User: The target is arsenate reductase from Cyanobacteriota: MPLQVYGIPTCGTCKKALKWLDDRSIAYTFINTKDDPPANAEVKNWVSTLGAKPMRNTSGQSYRALGEEKQTWTDKQWIDAFSSDAMLIKRPLFVKDGTAIAVGFKETALEQALK

The starting design is a 72-residue minibinder: NKLLIKKLLYKKYIKESVDIFEQYFDTWKDDAPGDQSPEDVAEFLKDLLKNPDFIEELEENYKSYIEAVKAV

Predicted complex (target, then binder):
């Protein structure tokens, strides 16, 4: 099954990741999370594998708009937040055979996850 | 040649550290509600240096580099 890459096509980091995959002839499907936001069940599955912490987009406006209570949120609260605003999800996020295998673009981590 | 391998590991470490920064900057810039003034960039940089997730990613990258060097 091809790798699924969730992100935003204009994002510089997403573009770097896609170029890295292209350079290695790794097949993928790109999913634009603005146009096709993930359902709660998909997010829950991703959090179950990755944890909520590595999935947080802490640089984004959506994250900054959250109140201080986010510092005490459980994984369930983060699942609900990610499902309500996909801009809170760190990008790119990589899914293989329905399982999230990596988030953010780190070449070494992605190489290991794709083995 | 072990010396050459260690030099390549260092270059990779530097590149990955820059990539970590660029990921945070790219996301901040893409999510921003309008034009970014120099003051906005300065505030972003100040906040980033205090962001525990960013600091942790840099520390993990360094640990990975040290382990790779030890394996040579």
């Amino acid at each position: 099954m091809p790798l699924q890459v969730y992100g935003i096509p204009t994002c510089g980091t997403c573009k770097k990741a896609l170029k890295w995959l292209d350079d290695r002839s790794i097949a993928y499907t790109f999913i634009n999370t603005k146009d096709d936001p993930p359902a709660n069940a998909e997010v829950k599955n991703w959090v179950s594998t990755l944890g909520a912490k590595p999935m947080r987009n802490t640089s984004g406006q959506s994250y900054r708009a959250l109140g201080e209570e986010k510092q005490t949120w459980t994984d369930k609260q983060w699942i609900d937040a990610f499902s309500s605003d996909a801009m809170l999800i760190k990008r790119p996020l990589f899914v293989k055979d329905g399982t999230a295998i990596a988030v953010g673009f780190k070449e070494t981590a992605l190489e290991q996850a794709l083995k | 040649n072990k010396l050459l391998i260690k030099k390549l590991l260092y270059k990779k470490y530097i590149k990955e550290s820059v990539d970590i920064f660029e990921q945070y900057f790219d996301t901040w810039k893409d999510d921003a509600p309008g034009d970014q003034s120099p003051e906005d960039v300065a505030e972003f940089l100040k906040d980033l240096l205090k962001n525990p997730d960013f600091i942790e990613e840099l520390e993990e990258n360094y640990k990975s580099y040290i382990e790779a060097v030890k394996a040579v």

Where do they meet?

Model: The binder's first helix runs past target residues C11 to K16, N57 to Q61, R91 and F105 to T108. Its third helix presents acidic side chains to the target's K53, R56, K90 and K106. All structures and binding effects here are predictions, with no measurements behind them.

User: Binder E57 forms salt bridges with target K90 and K106. What does E57R do?

Model: The candidate ranks lower than the starting design, which remains the incumbent, or best so far. The binder has no reliable placement, probably because arginine brings positive charge to the lysines that glutamate complements.

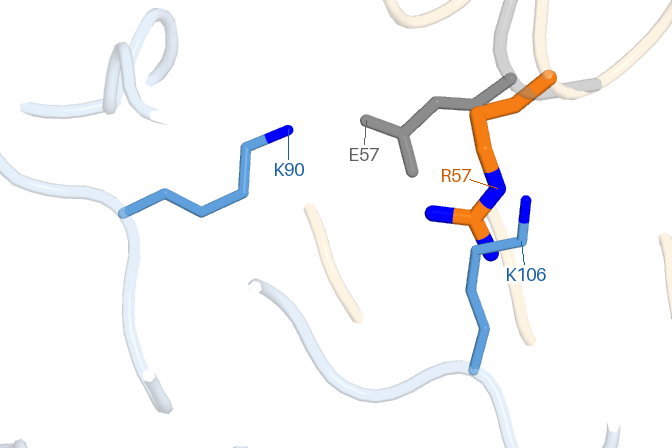
E57R beside target K90 and K106, with the old side chain gray, the new one orange and target residues blue. The close-ups each come from a single predicted structure, whose polar contacts are dashed; the text follows the consensus of the predictions, so the two can differ.

User: What about Q23N? Binder Q23, in the first helix, rests against target T13 and hydrogen-bonds to the F105 backbone.

Model: It ranks about level, so the incumbent stays. Asparagine keeps the F105 bond and hydrogen-bonds to T13, suggesting that the shorter amide can do a similar job.

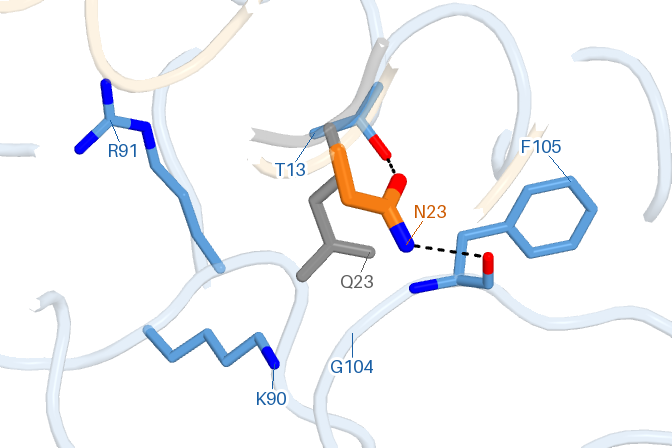
Q23N with target T13, K90, R91, G104 and F105.

User: And E57K, replacing the glutamate paired with target K90 and K106?

Model: This ranks lower, and its position on the target is uncertain. Lysine and arginine differ in shape but fare alike, which points to charge reversal as the cause.

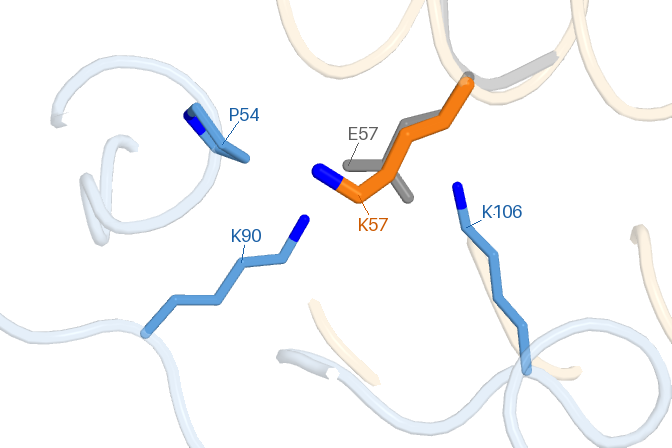
E57K laid onto the earlier design's pose, near target P54, K90 and K106.

User: Binder D31 hydrogen-bonds to target N57, touches G60 and forms a salt bridge with R91. How does D31H fare?

Model: Lower than the incumbent, with no dependable docking arrangement. Histidine is bulkier and lacks the negative charge, and either difference could matter beside these target loops.

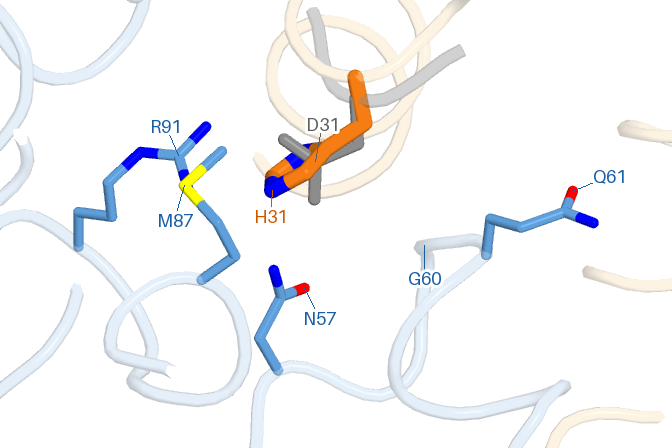
D31H among target N57, G60, Q61, M87 and R91.

User: E16W+D31A+E57K changes the binder's hydrogen-bond partner for target T108 and its salt-bridge partners for R91, K90 and K106. What happens?

Model: The combination ranks lower and yields no trustworthy complex. Removing acids plausibly weakens the match to this basic surface, but E57K already ranks lower alone, so the other substitutions cannot be judged separately.

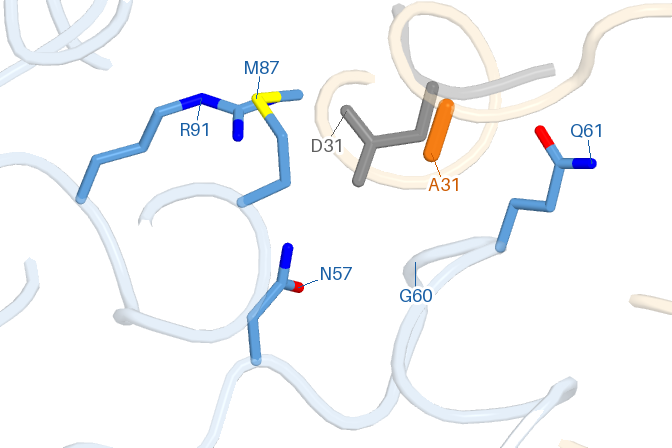
D31A laid onto the earlier design's pose, with target N57, G60, Q61, M87 and R91.

User: How about Q23T, where the glutamine meets target T13 and the F105 backbone?

Model: Threonine ranks lower, leaving the binding geometry unresolved. Since asparagine is tolerated, the trouble may be threonine's still shorter reach or its branching next to the backbone, which helices tend to disfavor.

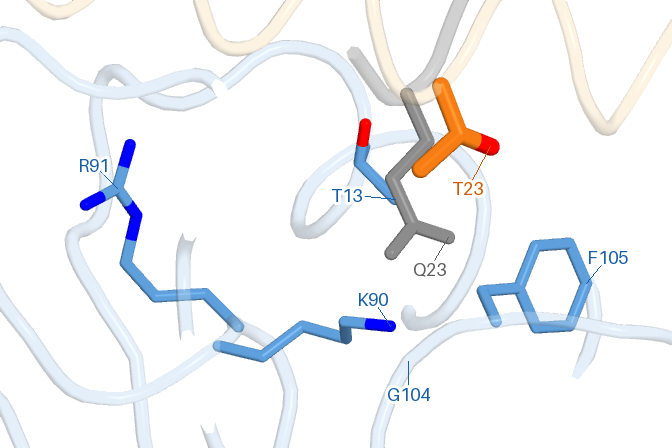
Q23T with target T13, K90, R91, G104 and F105.

User: Binder I14 is in the first helix but makes no consistent target contact. Does I14K matter?

Model: The rank is essentially unchanged, and I14 stays. Lysine finds no lasting partner either, so this position appears to lie outside the interface.

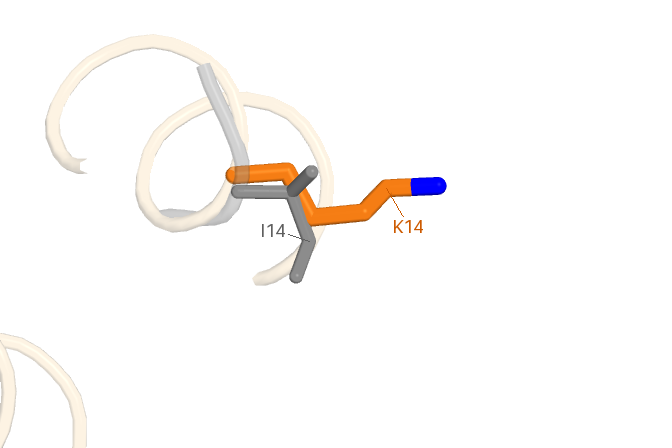
I14K with the old binder laid onto the new pose and no target residue close enough to draw.

User: Q23M removes the amide that bonds to the target's F105 backbone. Where does it land?

Model: Roughly even with the incumbent, and it is not kept. Methionine loses the hydrogen bond but lies against target T13 and G104, so nonpolar contact may compensate.

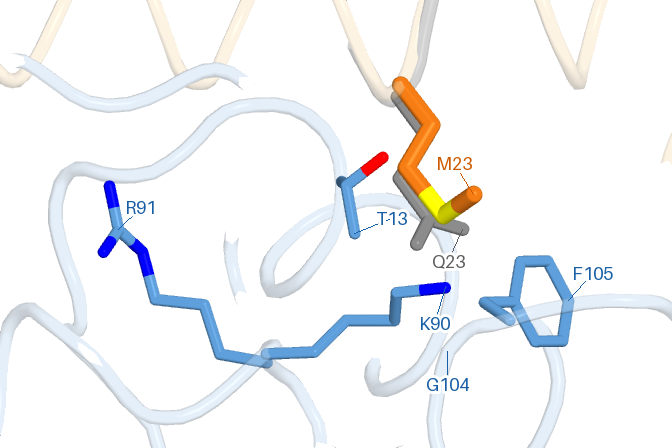
Q23M with target T13, K90, R91, G104 and F105.

User: Binder K15 forms a salt bridge with target E107. What does K15R bring?

Model: No real change in rank, so the starting design stands. Arginine preserves the positive charge but only grazes E107, suggesting that this bridge contributes little here.

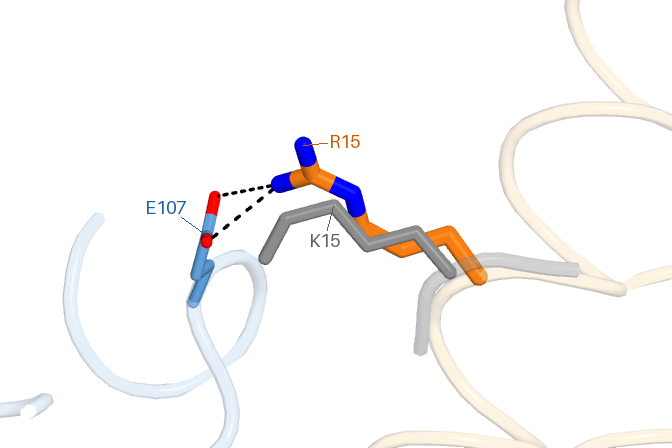
K15R beside target E107.

User: And D31T, at the aspartate contacting target N57, G60 and R91?

Model: That candidate ranks lower and cannot be placed with confidence. Threonine is small, so bulk alone is unlikely to explain both this and histidine. The loss of the carboxylate is the likelier common cause.

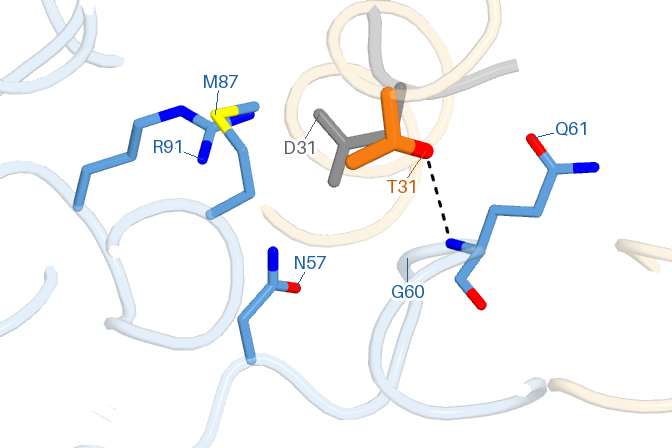
D31T among target N57, G60, Q61, M87 and R91.

User: What about K15R+E16D+T27N? The old residues respectively pair with target E107, hydrogen-bond to T108 and touch S59.

Model: It ranks far higher and becomes the incumbent, carrying all three substitutions forward. Binder N27 nestles against target N57 and R91, hydrogen-bonds to both through its own backbone, and also bonds to the R91 backbone. Binder R15 and D16 only brush target E107 and K106, respectively. Elsewhere, binder D19 gains a salt bridge to target K16 as D26 loses one, and binder D31 gives up its bond to N57.

An amide can both donate and accept hydrogen bonds, which suits exposed loop backbone. That makes N27 a plausible contributor, but no candidate isolates it.

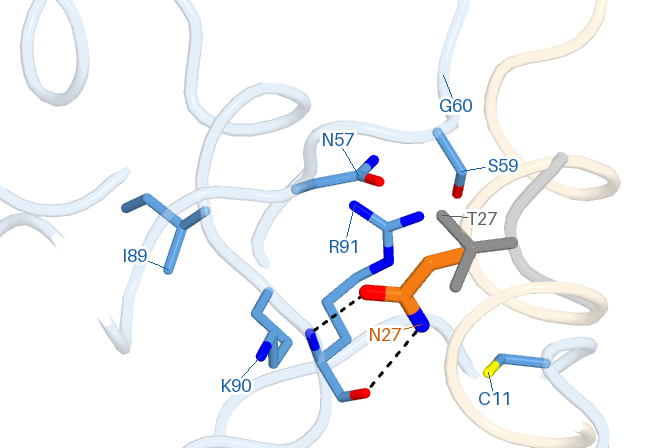
T27N with target N57, S59, K90, R91 and their neighbors.

User: Binder D16 skims target K106, D26 touches G12 and hydrogen-bonds to T13, and N27 engages N57 and R91. How does D16T+D26Y+N27W compare?

Model: It ranks alongside the incumbent and is not adopted. Binder T16 has no persistent contact, and Y26 touches target G12 without the T13 bonds. Binder W27 lies against target N57, K90 and R91 and retains hydrogen bonds to R91. A large ring evidently fits there, though gains and losses may be cancelling.

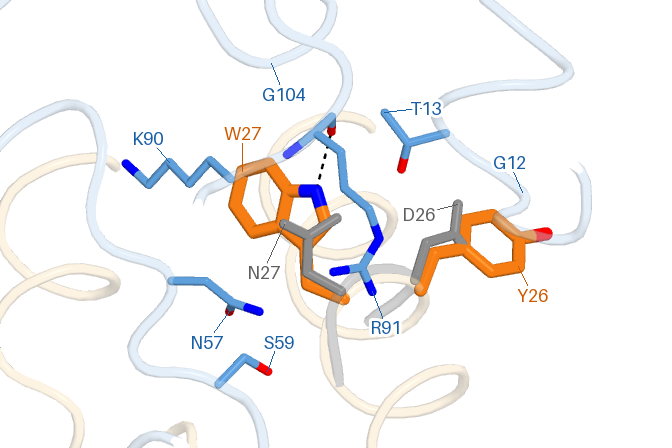
N27W and D26Y with target G12, T13, N57, S59, K90, R91 and G104.

User: Consider Q23E+D26Q+W28Q. Binder Q23 bonds to the target's R91 and F105 backbones, D26 bonds to T13, and W28 leans on S59.

Model: This ranks far lower, with no convincing bound arrangement. Glutamate cannot donate a side-chain hydrogen bond to a backbone carbonyl as glutamine can, and the other changes may disturb the T13 and S59 contacts. The blame cannot be divided among them.

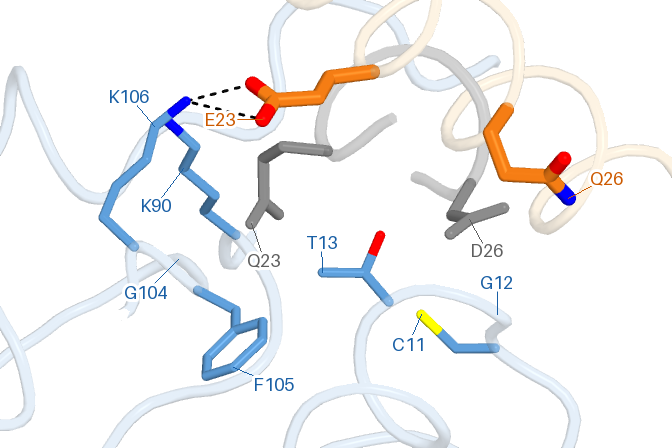
Q23E and D26Q with target C11, G12, T13, K90, G104, F105 and K106.

User: What of W28D alone? The tryptophan touches target S59 and hydrogen-bonds to it through the binder backbone.

Model: The candidate ranks lower. Aspartate gains a salt bridge with target R64 but loses the S59 contacts, while binder K12 parts from target T108. The new charge pair apparently does not replace what the aromatic ring provides.

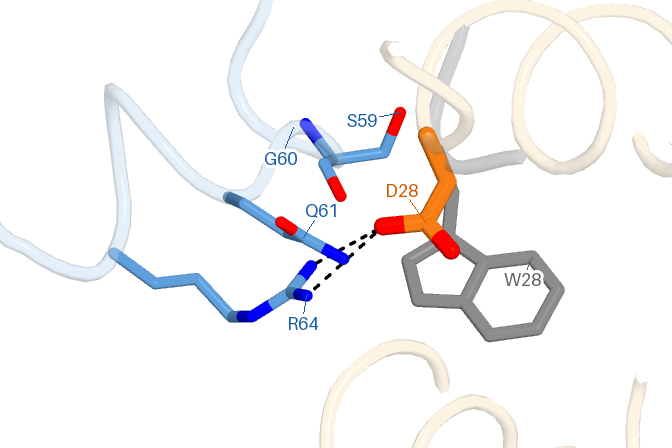
W28D near target S59, G60, Q61 and R64.

User: Binder K12 sits against target T108. How does K12R do?

Model: It ranks higher and becomes the incumbent. Arginine still touches T108, while binder R15 gains a salt bridge with target E107 and binder D16 hydrogen-bonds to T108. A backbone bond between binder D31 and target Q61 is lost. The benefit may be indirect, through better seating of this end of the helix.

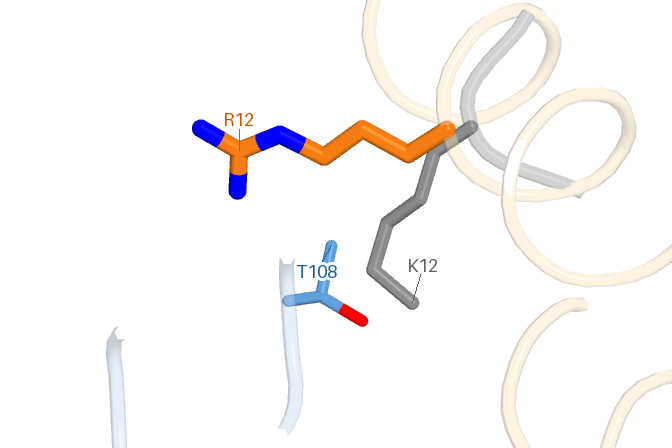
K12R beside target T108.

User: In this incumbent, binder Q23 touches target K90 and G104 and bonds to the R91 and F105 backbones. What does Q23N do here?

Model: Here it ranks higher and is kept. Asparagine preserves those backbone bonds and the G104 contact, and trades K90 for T13; binder W28 loses its backbone bond to target S59. Since Q23N makes little difference in the starting design, the intervening substitutions may position the helix to suit a shorter amide, though the contacts alone do not settle why.

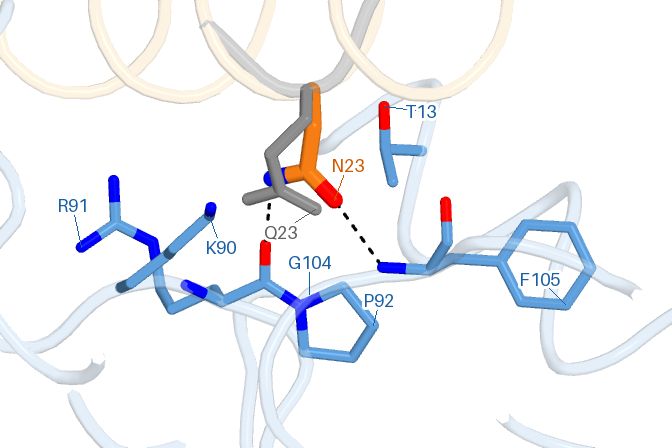
Q23N with target T13, K90, R91, P92, G104 and F105.

User: Which design is best overall?

Model: The one carrying K12R+K15R+E16D+Q23N+T27N, which ranks far higher than the start and has a confidently predicted interface: NKLLIKKLLYKRYIRDSVDIFENYFDNWKDDAPGDQSPEDVAEFLKDLLKNPDFIEELEENYKSYIEAVKAV

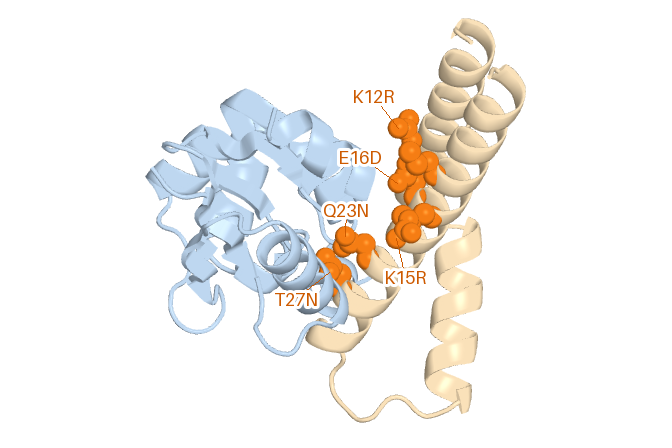
The whole final complex, with the target pale blue, the binder pale orange and side chains that differ from the start as orange spheres.

User: What does this target want from a binder?

Model: The predictions favor acids facing its basic residues: binder E57 at target K90, D53 at R56, E56 at K53, and D19 and E22 at K16. Of these, only E57 is probed by substitution. They also favor aspartate at binder position 31, which ends up hydrogen-bonding to target Q61 and S62.

In the middle of the interface, they favor short amides at binder positions 23 and 27, reaching the target backbone at F105 and R91, although N27's support comes from a combination and tryptophan there is tolerated in another. Binder D26 bonds to target T13, and W28 supplies a ring against S59. Near target E107 and T108, binder R12 is preferred to lysine, with R15 and D16 providing polar contacts.

The predictions argue against positive charge at binder position 57, histidine or threonine at 31, threonine at 23, aspartate at 28, and the combination Q23E+D26Q+W28Q.